# Designing a minibinder against immunity protein Imm1

The target was immunity protein Imm1 from Streptoalloteichus, possibly a single domain of it.

Target sequence: MTYSAHFHLQARQGAFSEAARTDDELARLFERLTEAKGIKHNPSLHIVERPRFGPAEVPDHGLKLDVDVAAGIGALAYFGPDFSAPSMSLSEPEIPHAPVLYRDRGIGEPFPANAVIPLEKVREAVLEFRRSGGRRPTCVEWQEADEW

Starting binder: MSKEQIEFLRREADPILRFFLDEIIFYRNNPNGLPPLPEDVSPEEREAVLEEELEDFEEWLDEQEKQ

All structures and binding effects here were computed rather than measured, so they may be mistaken.

## Q5L + I24K

Q5L + I24K left the modelled interaction about the same, so the starting design remained the reference, the best design so far. In the binder's first helix, L5 rested against target F53, which glutamine had only grazed. K24 kept isoleucine's contact with target A56 and added a hydrogen bond to its backbone. These additions may have been offset by binder E23 trading its hydrogen bond to target S44 for one to S17.

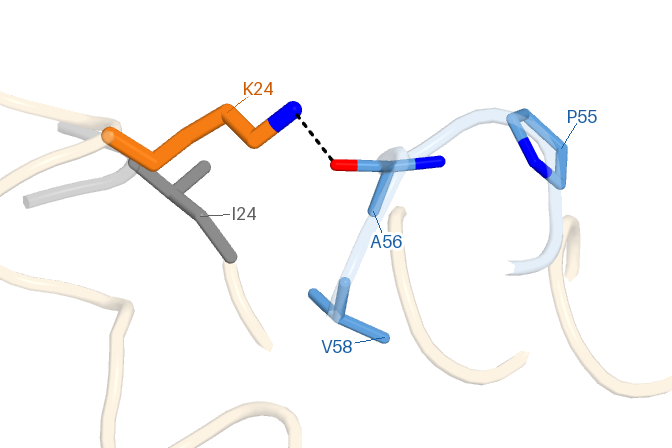
Binder I24K near target P55, A56 and V58, with the old side chain gray, the new one orange and target residues blue. Each close-up shows one of several predicted models, with close polar atoms joined by dashes; only those that persist from model to model count as bonds in the text.

## E12P + I16Q

This pair gave a predicted loss and was dropped. Binder I16 had lain against the hydrophobic target residues V58 and F79. Glutamine kept those contacts and hydrogen-bonded to the backbone of V58 and P59, but burying an amide there may have been costly. P12 gave up only a faint contact with target S84, although proline can also distort a helix. Either replacement could have been responsible.

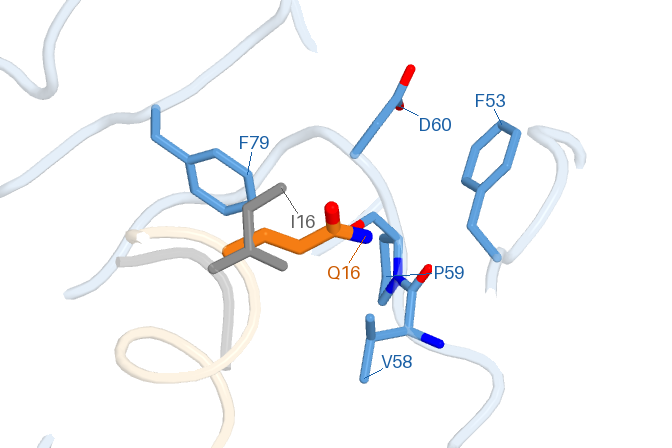
Binder I16Q beside target F53, V58, P59, D60 and F79.

## E23D + F57M

The modelled interaction became far weaker, and the variant was discarded. Binder E23 had hydrogen-bonded to target H6 and S44 and leaned on H8, while F57, in the second helix, had covered target F53 and G54. The variant could not be placed reliably, so its contacts were unknown. Aspartate may have been too short to reach those partners, or methionine a poor substitute for a flat ring.

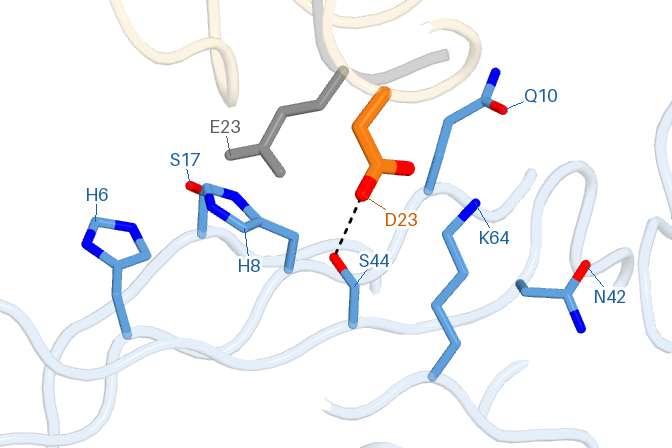
Binder E23D among target H6, H8, Q10, S17, N42, S44 and K64.

## D40Q + R46E

A large predicted loss followed D40Q + R46E, and neither was kept. Binder D40, in the connecting loop, had formed a salt bridge with target K40, and R46, in the second helix, one with target D104. The variant's placement was too uncertain to read, but it neutralized one charge and reversed the other. Setting a glutamate opposite D104, already close to binder D22, plausibly added repulsion.

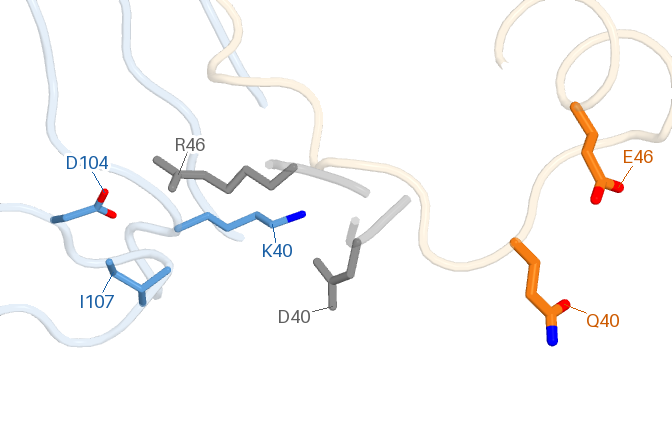
Binder R46E and D40Q with target K40, D104 and I107, the variant overlaid on the earlier design's pose.

## F8Y + P15V

With F8Y + P15V the modelled interaction got stronger, and this variant became the reference. Binder Y8 preserved the ring's contact with target G80 and P81, while its hydroxyl allowed hydrogen bonds to the backbone of D60 and G80. Binder P15 had only brushed target P86 and W148, whereas valine settled against F79 and P86. Better hydrophobic coverage and removing a proline from the first helix could both have helped.

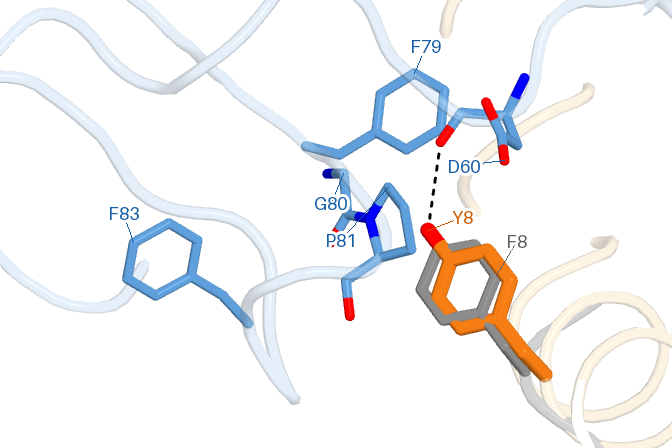
Binder F8Y near target D60, F79, G80, P81 and F83.

## F20Y + P35A

These replacements brought a predicted gain, and both entered the reference. Binder Y20 retained phenylalanine's contacts with target V58, P59 and F79 and added a hydrogen bond to the H61 backbone, although binder Y8 lost its bond to target G80. Neither proline nor alanine at loop position 35 touched the target consistently. The new hydrogen bond was the visible explanation, but altered loop flexibility could also have contributed.

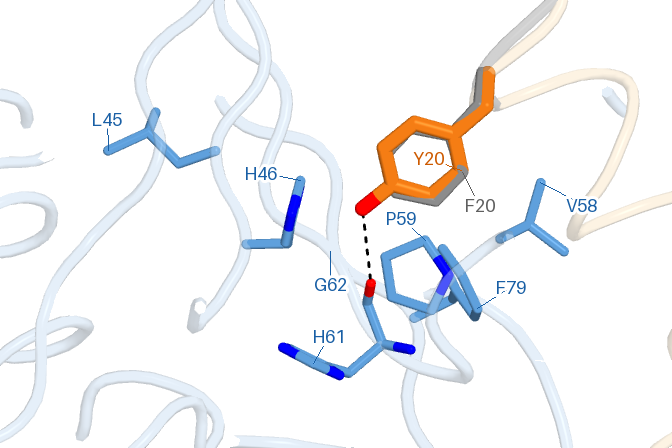
Binder F20Y among target L45, H46, V58, P59, H61, G62 and F79.

## Y8L + R18A + W60L

This variant was rejected after a large predicted loss. Binder L8 lacked tyrosine's hydrogen bond and only skimmed target D60 and P81. A18 no longer reached target W148, where arginine had rested. In the second helix, L60 kept target G54 and P55 but lost tryptophan's contact with F53. Each replacement shrank a side chain, so lost surface contact was a likely cause, though the blame could not be divided.

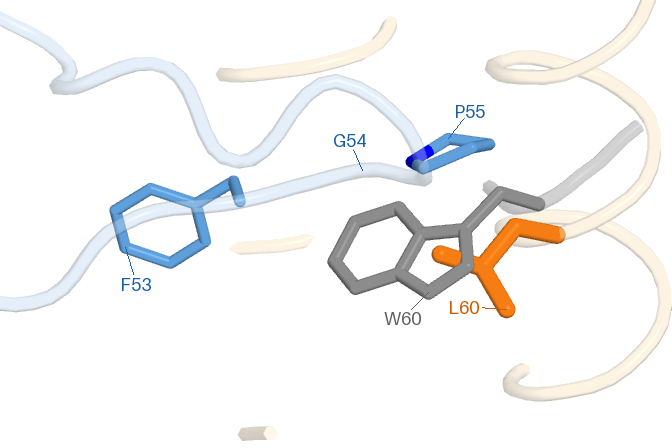
Binder W60L beside target F53, G54 and P55.

## Q5K + F19L

There was no clear predicted change, and the reference stood. Binder K5 reached target F53 and formed a salt bridge with D60. Binder F19 had spread across target G62, L63, K64, A77 and F79. Leucine kept G62, K64 and the backbone hydrogen bond to K64, and touched W148, but released the rest. The salt bridge may have compensated, or the ring may have mattered less than its contacts implied.

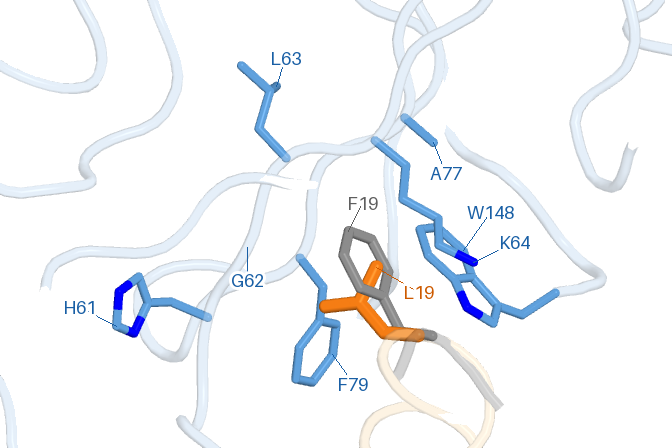
Binder F19L among target H61, G62, L63, K64, A77, F79 and W148.

## Y8F + W60F

The modelled interaction held steady with Y8F + W60F, which were not adopted. Binder F8 still lay on target G80 and P81, without the hydrogen bond to D60. F60 kept target F53 and G54 but lost P55. Compared with the leucine variant, this suggested that rings mattered more than tyrosine's hydroxyl or tryptophan's size. That inference was tentative, because the leucine variant had also lacked binder R18.

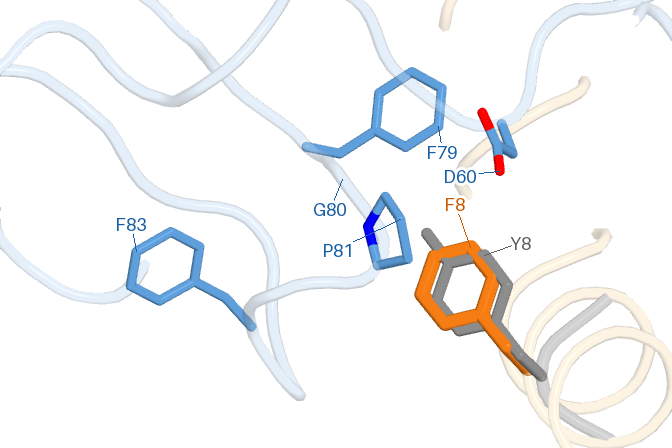
Binder Y8F near target D60, F79, G80, P81 and F83.

## Y20F + D22T

Neither a gain nor a loss was predicted, so the reference kept Y20 and D22. Binder F20 gave up the hydrogen bond to target H61 and contacted S44 and H46 alongside P59 and F79. T22 touched target Q10 and H41 without aspartate's hydrogen bonds, but also removed a negative charge near target D104. Relief of that repulsion may have balanced the missing bonds.

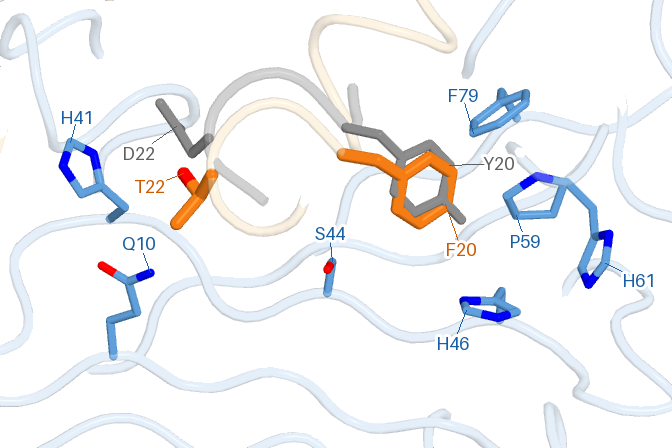
Binder Y20F and D22T with target Q10, H41, S44, H46, P59, H61 and F79.

## N32G + D40E

These loop replacements made little difference to the modelled interaction and were left behind. Binder position 32 had no lasting target contact as either residue. The longer E40 exchanged the salt bridge with target K40 for a hydrogen bond to H41. That particular bridge therefore looked dispensable, hinting that R46E had been the more damaging half of D40Q + R46E, although glutamate, unlike glutamine, preserved the charge.

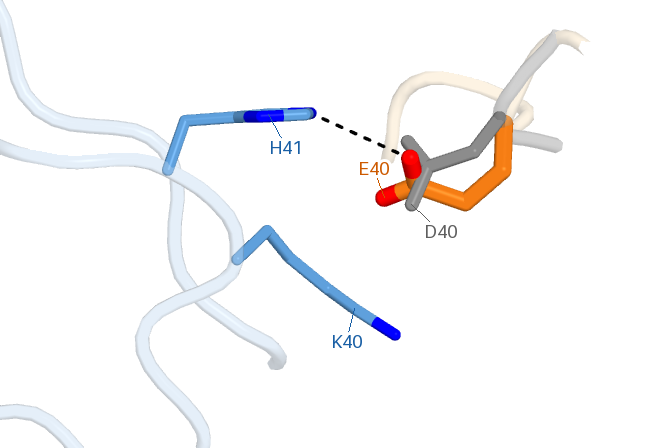
Binder D40E beside target K40 and H41.

## M1F + I16W + F26Y

The modelled interaction got weaker, and the reference was retained. Binder F1 touched target F53 as methionine had, and Y26 kept phenylalanine's contacts with target H8, Q10 and A15. W16 extended beyond target V58 and F79 to F53 and D60. Meanwhile, binder V15 lost target P86, and binder L37 lost Q10 and K40. The bulky tryptophan may have displaced its surroundings, but it was not tested alone.

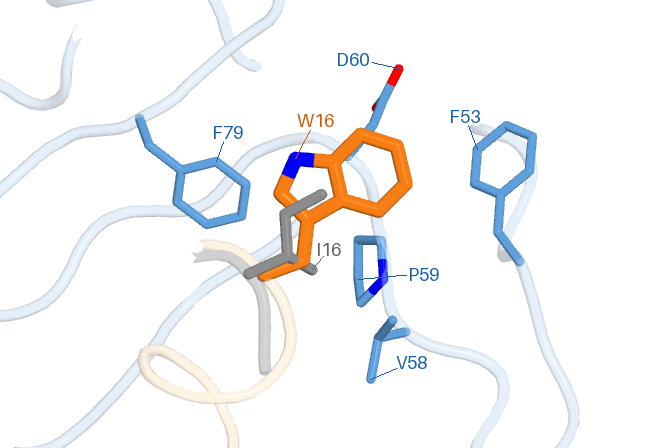
Binder I16W among target F53, V58, P59, D60 and F79.

## E12A + I16L

The predicted result matched the reference, and the pair was not carried forward. Binder A12 met target F79, whereas glutamate had only grazed S84. L16 kept F79 but exchanged target V58 for D60, and neighboring binder residues also rearranged their contacts. Together with the glutamine and tryptophan variants, this was consistent with position 16 suiting a medium-sized hydrophobic side chain.

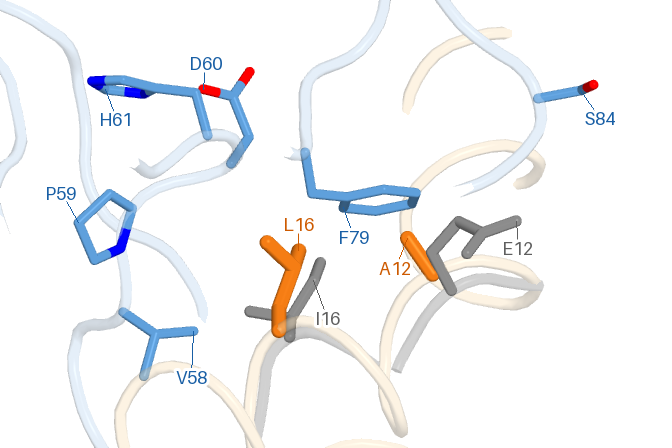
Binder I16L and E12A with target V58, P59, D60, H61, F79 and S84.

## E12M + L17F + P38V

A predicted gain made this variant the new reference. Binder M12 laid a flexible hydrophobic chain against target F79 and P86, and F17 extended leucine's contact with target V58 to A56. In the loop, P38 had made a backbone hydrogen bond to target K40, whereas valine nestled among Q10, A11, G14, A15 and K40. Binder R11 also gained a hydrogen bond to the target's S84 backbone. Each replacement broadened contact, so none could take sole credit.

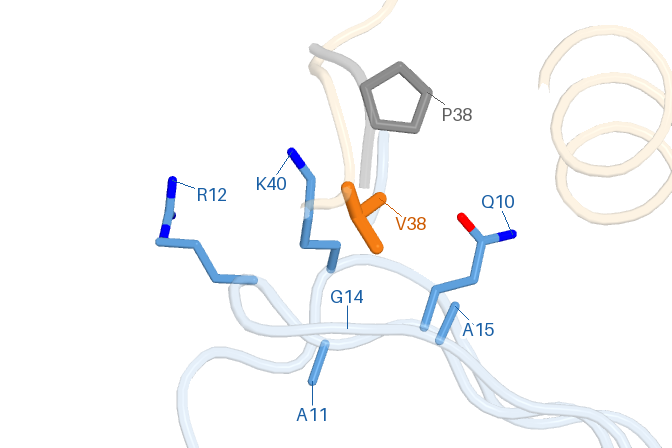
Binder P38V among target Q10, A11, R12, G14, A15 and K40.

## F19S + F26L

F19S + F26L left the modelled interaction roughly unchanged and were not kept. Binder S19 surrendered most of the ring's contacts, retaining target F79 and hydrogen-bonding to W148. Binder V15 also gained a backbone hydrogen bond to W148. L26 kept target Q10 and A15 but lost H8. The contacts did not readily explain this tolerance, though it agreed with the earlier leucine at position 19.

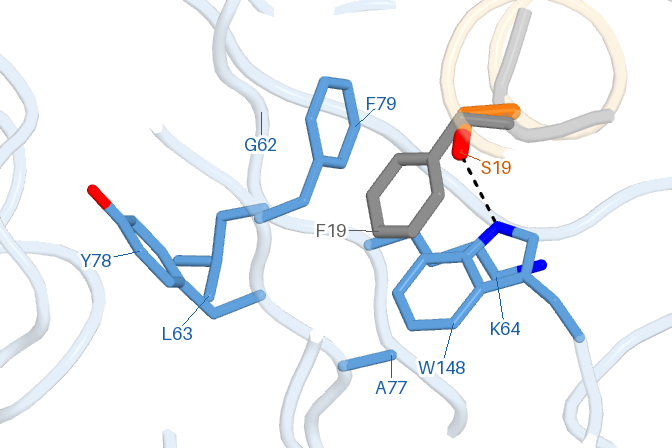
Binder F19S among target G62, L63, K64, A77, Y78, F79 and W148.

## L34E + A35V

No appreciable change was predicted, leaving the reference in place. Binder L34 had only brushed target A15, and glutamate made no persistent contact. Binder A35 had by then acquired a backbone-to-backbone hydrogen bond with target A15, which gave way to nonpolar contact with valine. This looked like an even exchange at the edge of the interface.

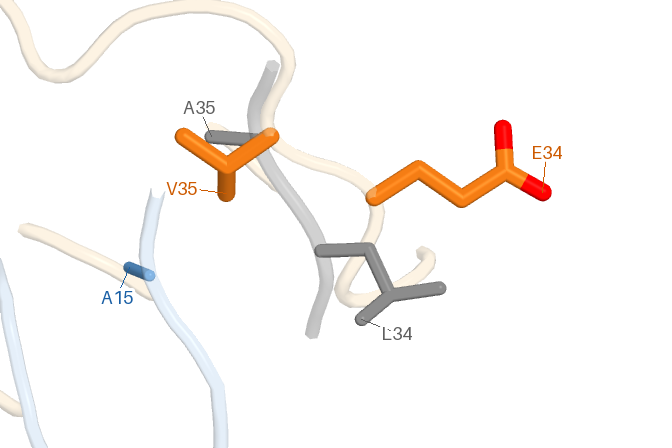
Binder A35V and L34E beside target A15.

## R11H + G33N

The modelled interaction was about as strong as before, so neither replacement was adopted. Binder H11 preserved arginine's hydrogen bond to the target's S84 backbone and also leaned on that residue. Loop residue N33 lost glycine's faint contacts with target A15, F16 and S17, and binder A35 lost its bond to A15. Those loop contacts apparently contributed little, unless histidine made up the difference.

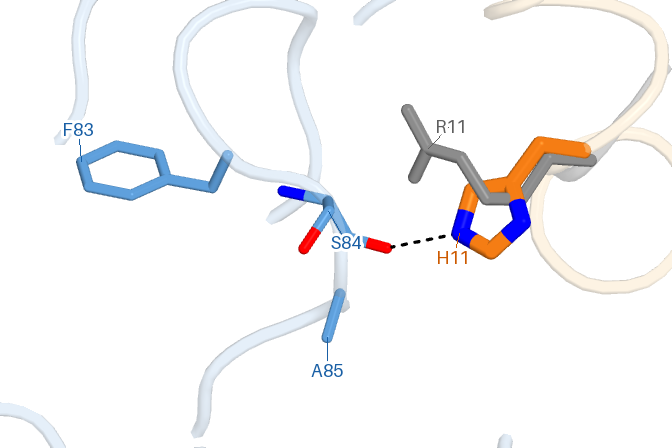
Binder R11H near target F83, S84 and A85.

## L34M + E39D

This pair produced no real predicted change and was set aside. Binder L34 and E39 had made only glancing contact with target A15 and K40, respectively, and neither replacement stayed in touch with the target. Binder P36 gained a backbone hydrogen bond with target G14, without evident benefit. Conservative replacements at such peripheral loop positions probably had little to act on.

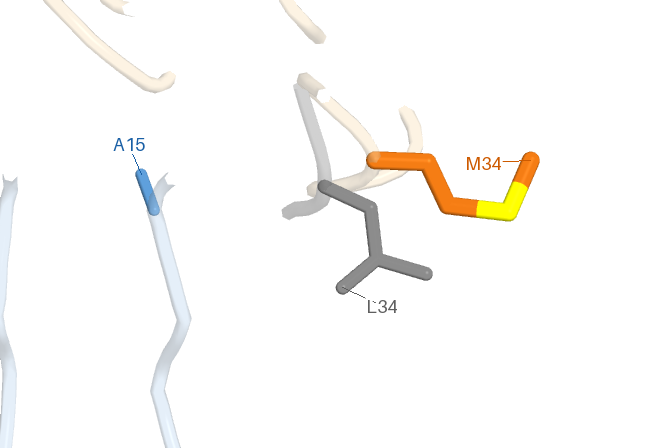
Binder L34M near target A15.

## R11M + I24L

With R11M + I24L the modelled interaction stayed level, and the reference was unchanged. Binder M11 rested against target S84 in place of arginine's hydrogen bond, suggesting that neither the bond nor the positive charge was essential. Binder I24 had only skimmed target V58, and leucine was similarly distant from A56 and V58.

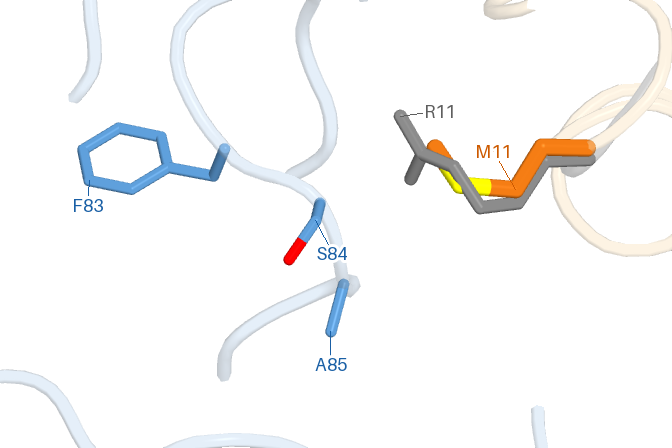
Binder R11M beside target F83, S84 and A85.

## The best design and what the predictions favor

The best design carried F8Y + E12M + P15V + L17F + F20Y + P35A + P38V. Its modelled interaction was far stronger than the starting design's, and its interface was predicted with confidence.

Final binder: MSKEQIEYLRRMADVIFRFYLDEIIFYRNNPNGLAPLVEDVSPEEREAVLEEELEDFEEWLDEQEKQ

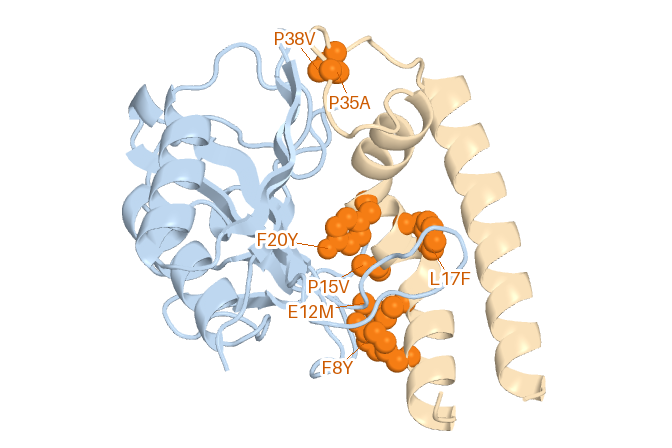
The final complex, with the target pale blue, the binder pale orange and side chains that differ from the start as orange spheres.

The predictions favored hydrophobic coverage of target V58, F79 and P86 by the binder's first helix: methionine at 12, valine at 15, isoleucine or leucine at 16, and rings at 17 and 20. They also favored aromatic residues at binder position 8, over target G80 and P81, and at 57 and 60, over F53 and G54. Tyrosine hydroxyls at 8 and 20 appeared optional. In the binder's loop, valine at 38 suited the patch around target Q10 and A15.

Among polar contacts, the predictions favored keeping binder E23 against target H6 and S44, and R46 opposite target D104. Binder positions 11, 24 and 32 to 35 were tolerant, as was 19 despite its broad contacts.

The replacements to avoid, all implicated only in combination, were proline at binder position 12, glutamine or tryptophan at 16, a shorter acid at 23, a negative charge at 46, and smaller or non-aromatic side chains in place of Y8, R18, F57 and W60, apart from ring-for-ring exchanges.